Researcher: The target is a recombinase from Micrococcales: MDQVTSVPNVDHECFQRVLADSTNRIEWLRARSQGITATDVAKLSTEKSIRNAAWDKLYGSGFSGNTYTEHGRRREPVIAAWVQENFNIFPSSQLFHSQNSRLHLATPDGLGFDQDGAPVLAEIKTTNKPFKRIPKNYLRQVLWQQHVIGAQRTLFVWEQHYNFVPVQAVPEFLWIERDDSMIQDLIDKAEQLIAALRESTSREQQYLDYGPAALRL

The starting binder is: MENLTPKQKRRVKLIKIAEQLLEIKIKLVAADELFPDNDKNPEEIKELKRKIKEADEPVIDLIKIAKSLM

Co-folded model of the target and the binder:
């Protein structure tokens, strides 16, 4: 079973759905603030978590999560190079929107294409915990990215460390196949989150017509 | 809509204030990233980064105040 082709498909339609590149950092952060990202969707499991996510989107710290560690920063390029070498999935810094909604956003860690020209993604994590299976929040992130970009599968890659030293010579990985039933559930929850954000901005709809979309809260 | 009531005009201004405050939050993150987090950074750089991150909470508080006045 072929996993990924050796030649990038630079003409694929998903590249017409790029909103920003993280090399323009302010524009990338601004674009992310105007829609629902994989990080937002990762939190969505219950009606309460949707309300909490709406609160965090409106009032949360721009620095919250502490998910961006120095260890992860140093290791992610190394892991991305390993992924590229072994799977021909290339590092990606682009923010995409979905085919049907400019509010559905994702930035995959890696993007490649299979023999049929369909997108294949990578998602890279460093962790101080062993994983037996993909955690549910990361599964929601991966499936959301597949929805946004139109991918059929994702290489979920993690490198466990102890005292910030990798415990294995190579990272571990799993293939996560697309699940359209779960994706539809995520879309429904993302639309509930959007509705919650709009409700909290009150009923002055004309007000949203005059300003940037995402902060219209 | 040029026929906004005074209350609606005030609300438009408050939303614009909140938008500017969000831009400030974005720029704080971008500024912090110019010096990546690193245990080997000079102490004055670590302190600057700490102060930048601490500035986020007052900006969030101002957004909450602006929203409460809408």
């Amino acid at each position: 079973m072929d996993q990924v082709t050796s030649v990038p498909n630079v003409d694929h339609e998903c590249f017409q759905r790029v909103l920003a590149d993280s090399t323009n950092r302010i524009e990338w952060l601004r674009a992310r603030s105007q829609g629902i990202t994989a990080t937002d969707v990762a939190k969505l499991s219950t009606e309460k978590s949707i309300r909490n996510a709406a609160w965090d989107k409106l009032y949360g710290s721009g620095f919250s999560g502490n998910t961006y560690t120095e260890h992860g920063r140093r290791r992610e390029p190394v892991i991305a190079a390993w992924v590229q070498e072994n799977f021909n999935i290339f590092p990606s810094s682009q923010l995409f929107h979905s085919q049907n909604s400019r509010l559905h956003l994702a930035t995959p860690d890696g993007l490649g294409f299979d023999q049929d020209g369909a997108p294949v993604l990578a998602e890279i994590k460093t962790t101080n915990k062993p994983f037996k299976r993909i955690p549910k929040n990361y599964l929601r992130q991966v499936l959301w990215q597949q929805h946004v970009i139109g991918a059929q599968r994702t290489l979920f890659v993690w490198e466990q460390h102890y005292n910030f030293v990798p415990v294995q010579a190579v990272p571990e990985f799993l293939w996560i196949e697309r699940d359209d039933s779960m994706i539809q559930d995520l879309i429904d929850k993302a639309e509930q989150l959007i509705a919650a954000l709009r409700e909290s901005t009150s009923r002055e709809q004309q007000y949203l017509d005059y300003g940037p979309a995402a902060l219209r809260l | 809509m040029e026929n906004l009531t005074p209350k609606q005009k005030r609300r438009v201004k408050l939303i614009k204030i909140a938008e500017q405050l969000l831009e400030i939050k974005i720029k704080l993150v971008a500024a912090d990233e110019l010096f990546p987090d690193n245990d080997k950074n000079p102490e004055e750089i670590k302190e600057l980064k700490r102060k930048i991150k601490e500035a986020d909470e007052p900006v969030i508080d101002l957004i909450k105040i602006a929203k409460s006045l809408m």

Modeller: All structures and binding outcomes here are computed predictions, not measurements.

Researcher: Does E23->I make this a better binder?

Modeller: No, it is predicted to be a worse one. Binder E23, on the first helix, forms a salt bridge with target R30. With isoleucine the binder has no reliable placement, plausibly because a hydrocarbon side chain cannot pair with arginine's positive charge. E23 stays.

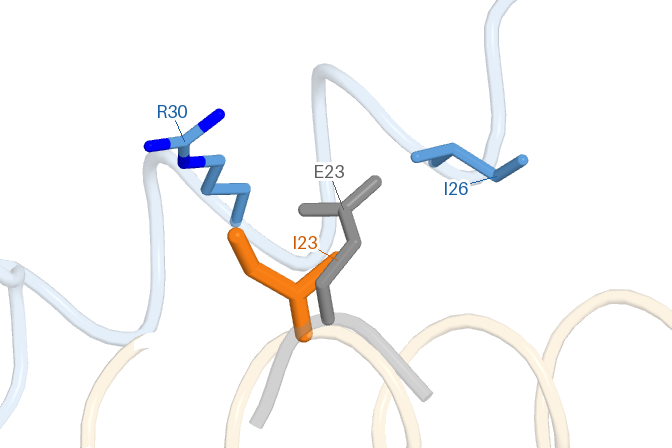
The E23->I swap with target I26 and R30, showing the old side chain in gray, the new one in orange and target residues in blue. In every panel, a dashed line is a polar contact in that particular model; the text counts only contacts that most of the models share.

Researcher: Should D56->V be avoided?

Modeller: No, it greatly boosts predicted binding and joins the running best. On the binder's second helix, D56 lies against target S61 and F63, hydrogen-bonding to S61 and the G62 backbone. Valine gives up those bonds but keeps the packing, which suggests that a nonpolar group suits the F63 ring better than a carboxylate. Elsewhere, binder E23, I26 and P36 gain packing against target R30, I26 and E70 respectively, while binder L28 leaves target F63 and binder I63 leaves target Y59.

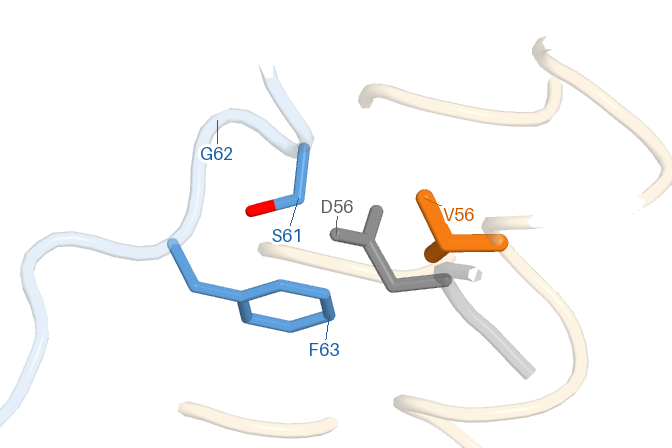
The D56->V swap with target S61, G62 and F63.

Researcher: If we introduce I26->M, should we expect the binder to improve?

Modeller: No, expect a steep decline. Binder I26, on the first helix, nestles against the target's own I26, L29 and R30. Methionine leaves the binding arrangement uncertain. Both are hydrophobic, so isoleucine's compact, branched shape probably matters, and it stays.

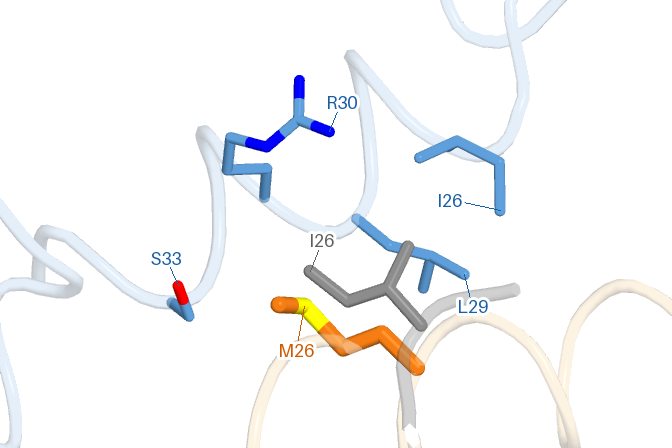
The binder's I26->M swap with target I26, L29, R30 and S33.

Researcher: Is the I15->L variant worse at binding than the running best?

Modeller: No, they're predicted to be comparable. This first-helix position trades contact with target L215 for contact with Q205. The similar side chains seem to serve equally well, and the swap is not carried forward.

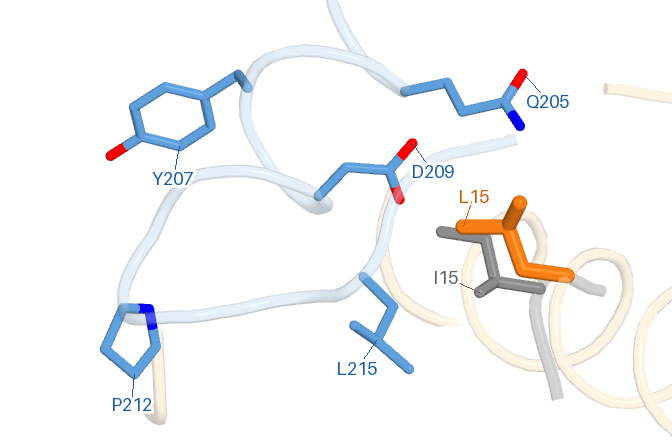
The I15->L swap with target Q205, Y207, D209, P212 and L215.

Researcher: Does K64->L improve the binder?

Modeller: No, predicted binding is far worse. Binder K64, on the second helix, rests against target Y59, and the leucine variant cannot be placed with confidence. Lysine may suit this spot because its long chain can lie along an aromatic ring with its charged tip in water. K64 stays.

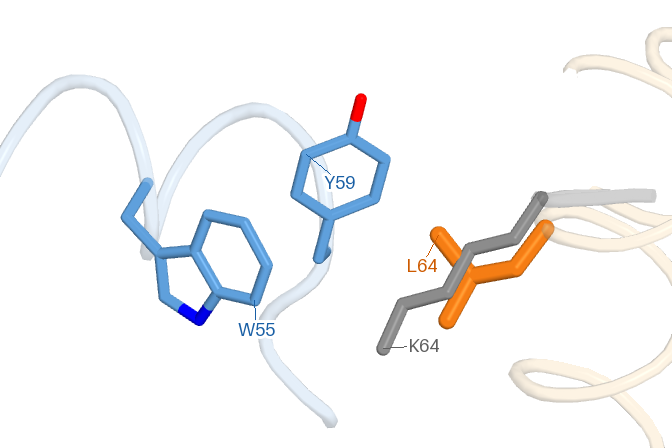
The K64->L swap with target W55 and Y59.

Researcher: Should I52->H be avoided?

Modeller: Yes, predicted binding drops sharply, so I52 stays. This second-helix residue only grazes target F63, yet histidine leaves no dependable model of the complex. So light a contact doesn't explain the loss, though a polar ring might disturb the binder's own packing.

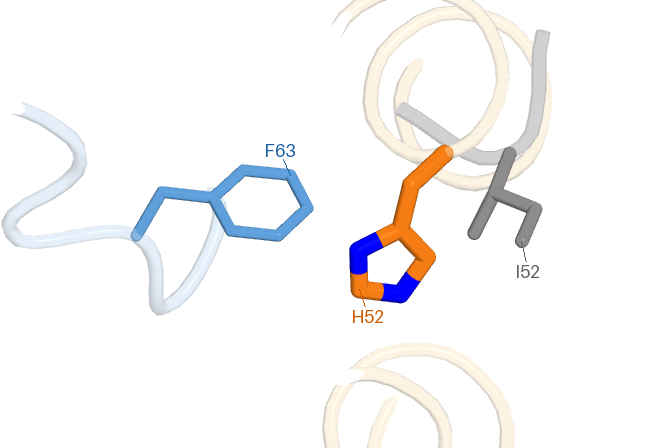
The I52->H swap with target F63.

Researcher: If we introduce N38->S, should we expect better binding?

Modeller: Yes, improvement is expected, and the swap joins the running best. In the binder's loop, both asparagine and serine sit against target E70. Binder L4 gains contact with target Y210, while binder E23 loses its packing against target R30. A smaller polar side chain may fit the loop more easily, but the contacts give no clear reason.

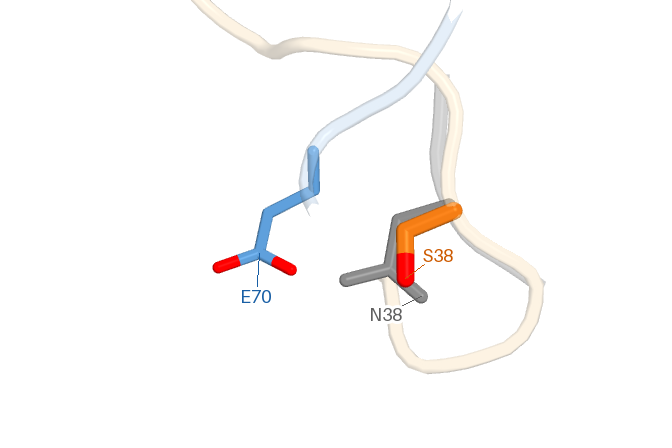
The N38->S swap with target E70.

Researcher: Is the K25->Q variant worse at binding than the running best?

Modeller: Yes, far worse in the prediction. From the first helix, binder K25 donates a hydrogen bond to the backbone of target G60. With glutamine, no convincing bound arrangement emerges. Glutamine can also donate hydrogen bonds, so lysine's reach or charge is probably what counts. K25 stays.

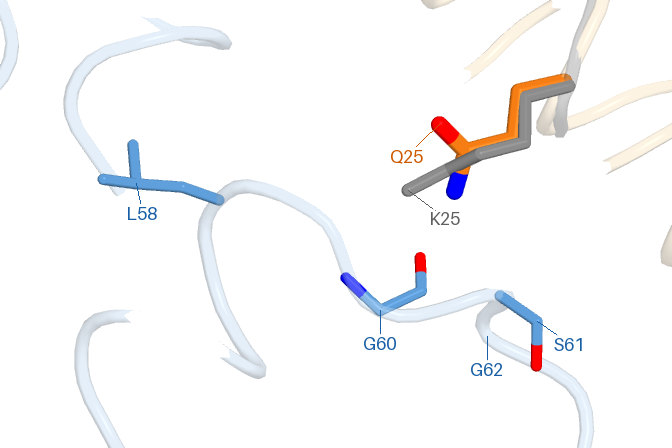
The K25->Q variant laid onto the earlier design's pose, with target L58, G60, S61 and G62.

Researcher: Does P36->E make this a better binder?

Modeller: No, it is modelled as a worse one. P36, in the binder's loop, touches target T69, E70 and R73. Glutamate forms a salt bridge with target R74 but presses its negative charge against E70. The binder shifts, its E19 pairs with target R216, and its D37 loses a backbone hydrogen bond to target E70. Repulsion and the loss of proline's rigidity may outweigh the new salt bridges. P36 stays.

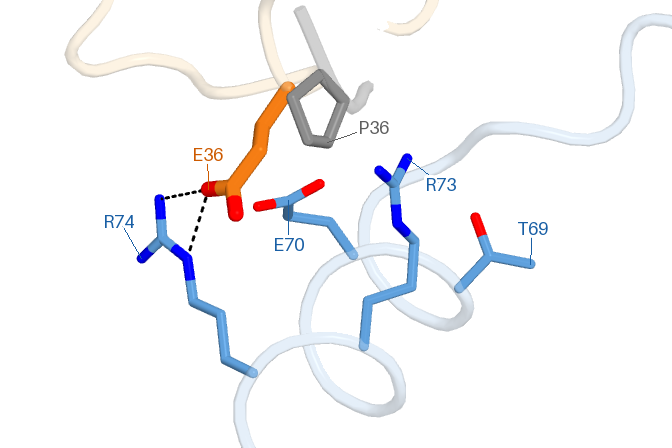
The P36->E swap with target T69, E70, R73 and R74.

Researcher: Should K67->H be avoided?

Modeller: No, it boosts predicted binding and is carried forward. Near the end of the second helix, binder K67 leans on target Y59. Histidine keeps that contact and adds a hydrogen bond to the tyrosine, while binder R11 gains contact with target Q205. A ring that both packs and hydrogen-bonds likely makes a better partner for Y59.

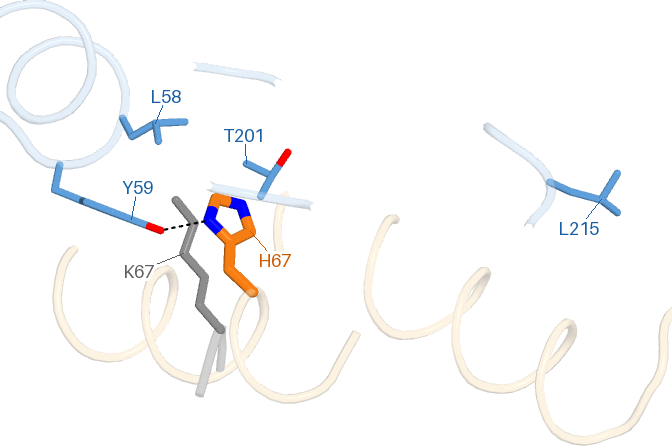
The K67->H swap with target L58, Y59, T201 and L215.

Researcher: If we introduce K64->V, should we expect the binder to improve?

Modeller: No, expect a decline. In the running best, binder K64 spans target W55 and Y59, whereas valine reaches only Y59. Binder R11 also loses target Q205, and binder P36 loses target Y68. With leucine and valine both faring worse, hydrophobicity seems no substitute for lysine's length or charge, so K64 stays.

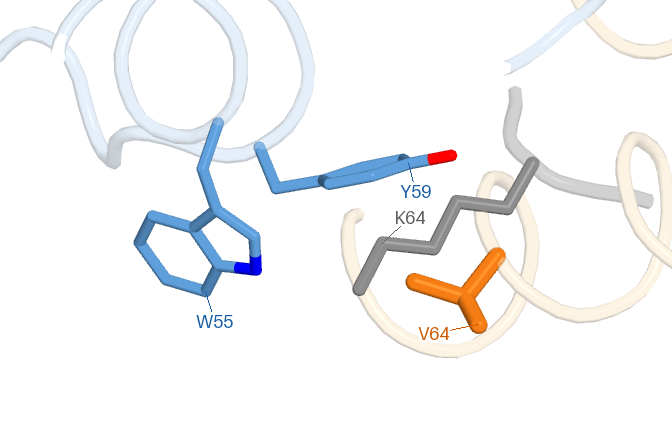
The K64->V swap with target W55 and Y59.

Researcher: Is the P6->E variant worse at binding than the running best?

Modeller: No, their predicted binding is comparable. At the start of the binder's first helix, neither residue makes lasting contact with the target, which probably explains the indifference. P6 stays.

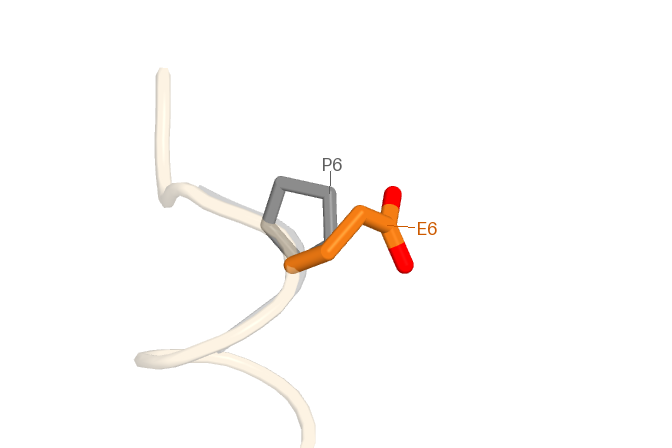
The P6->E swap, with the old binder laid onto the new pose and no target residue close enough to draw.

Researcher: Does E57->N improve the binder?

Modeller: No, it is predicted to be about the same. Binder E57, on the second helix, only brushes target S61, and asparagine has no consistent partner. Binder P36 also slips off target Y68. The charge at position 57 appears to contribute little, and the swap is left out.

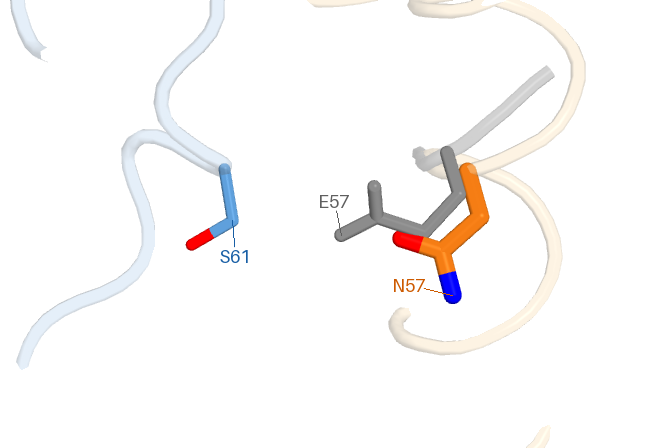
The E57->N swap with target S61.

Researcher: Should D37->Q be avoided?

Modeller: Not necessarily; it's predicted to be neutral. In the binder's loop, D37 makes a backbone-to-backbone hydrogen bond with target E70. Glutamine loses it and just skims target T69, E70 and R73. Binder H67 picks up target T201, while binder P36 loses target Y68. These changes may offset one another, and D37 stays.

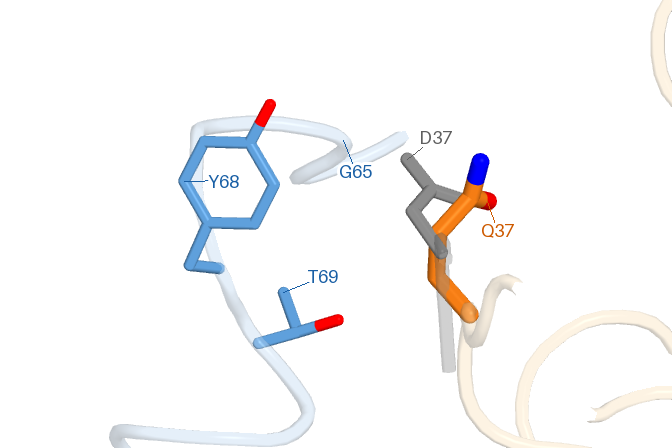
The D37->Q swap with target G65, Y68 and T69.

Researcher: If we introduce D37->P, should we expect better binding?

Modeller: No, expect no meaningful change. The backbone bond to target E70 goes, but proline settles against target R73 and accepts a hydrogen bond from it through its own backbone. Binder S38 gains a hydrogen bond to target E70, and binder E19 a salt bridge to target R203. Against that, binder D39 brings its negative charge near target E70, and binder P36 loses target T69 and E70. The loop seems to exchange one set of contacts for an equivalent one, and the swap is not kept.

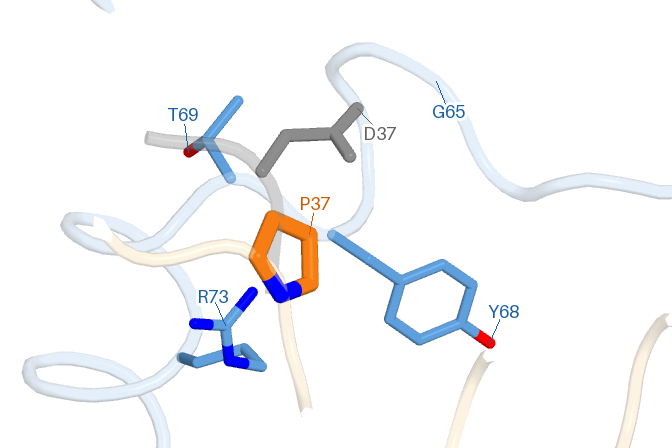
The D37->P swap with target G65, Y68, T69 and R73.

Researcher: Which design is best overall?

Modeller: The one carrying N38->S + D56->V + K67->H. It is predicted to bind far better than the start, with a confidently modelled interface. Its sequence is: MENLTPKQKRRVKLIKIAEQLLEIKIKLVAADELFPDSDKNPEEIKELKRKIKEAVEPVIDLIKIAHSLM

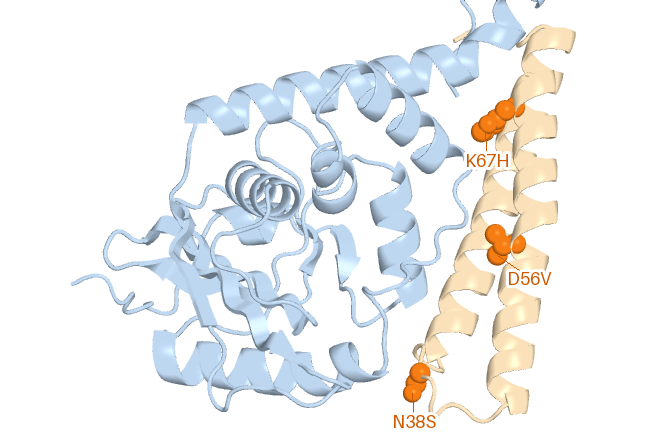
The whole final complex, with the target in pale blue, the binder in pale orange and side chains that differ from the start as orange spheres.

Researcher: What does this target want from a binder?

Modeller: The predictions favor compact nonpolar side chains at the center of the interface: binder I26 against target I26, L29 and R30, and binder V56, alongside V29 and I52, against target F63. Around these, they favor an acid at binder position 23 for target R30, and lysine at 25 for the target G60 backbone. The target's aromatic W55 and Y59 are best served by a long lysine at binder position 64, with histidine at 67 hydrogen-bonding to Y59. In the binder's loop, proline at 36 and a small serine at 38 suit the region around target E70.

Binder positions 6, 15, 37 and 57 tolerate the swaps tried, without gain. The predictions argue against isoleucine at 23, glutamine at 25, methionine at 26, histidine at 52, an acid at 36 or 56, and shorter, nonpolar side chains at 64.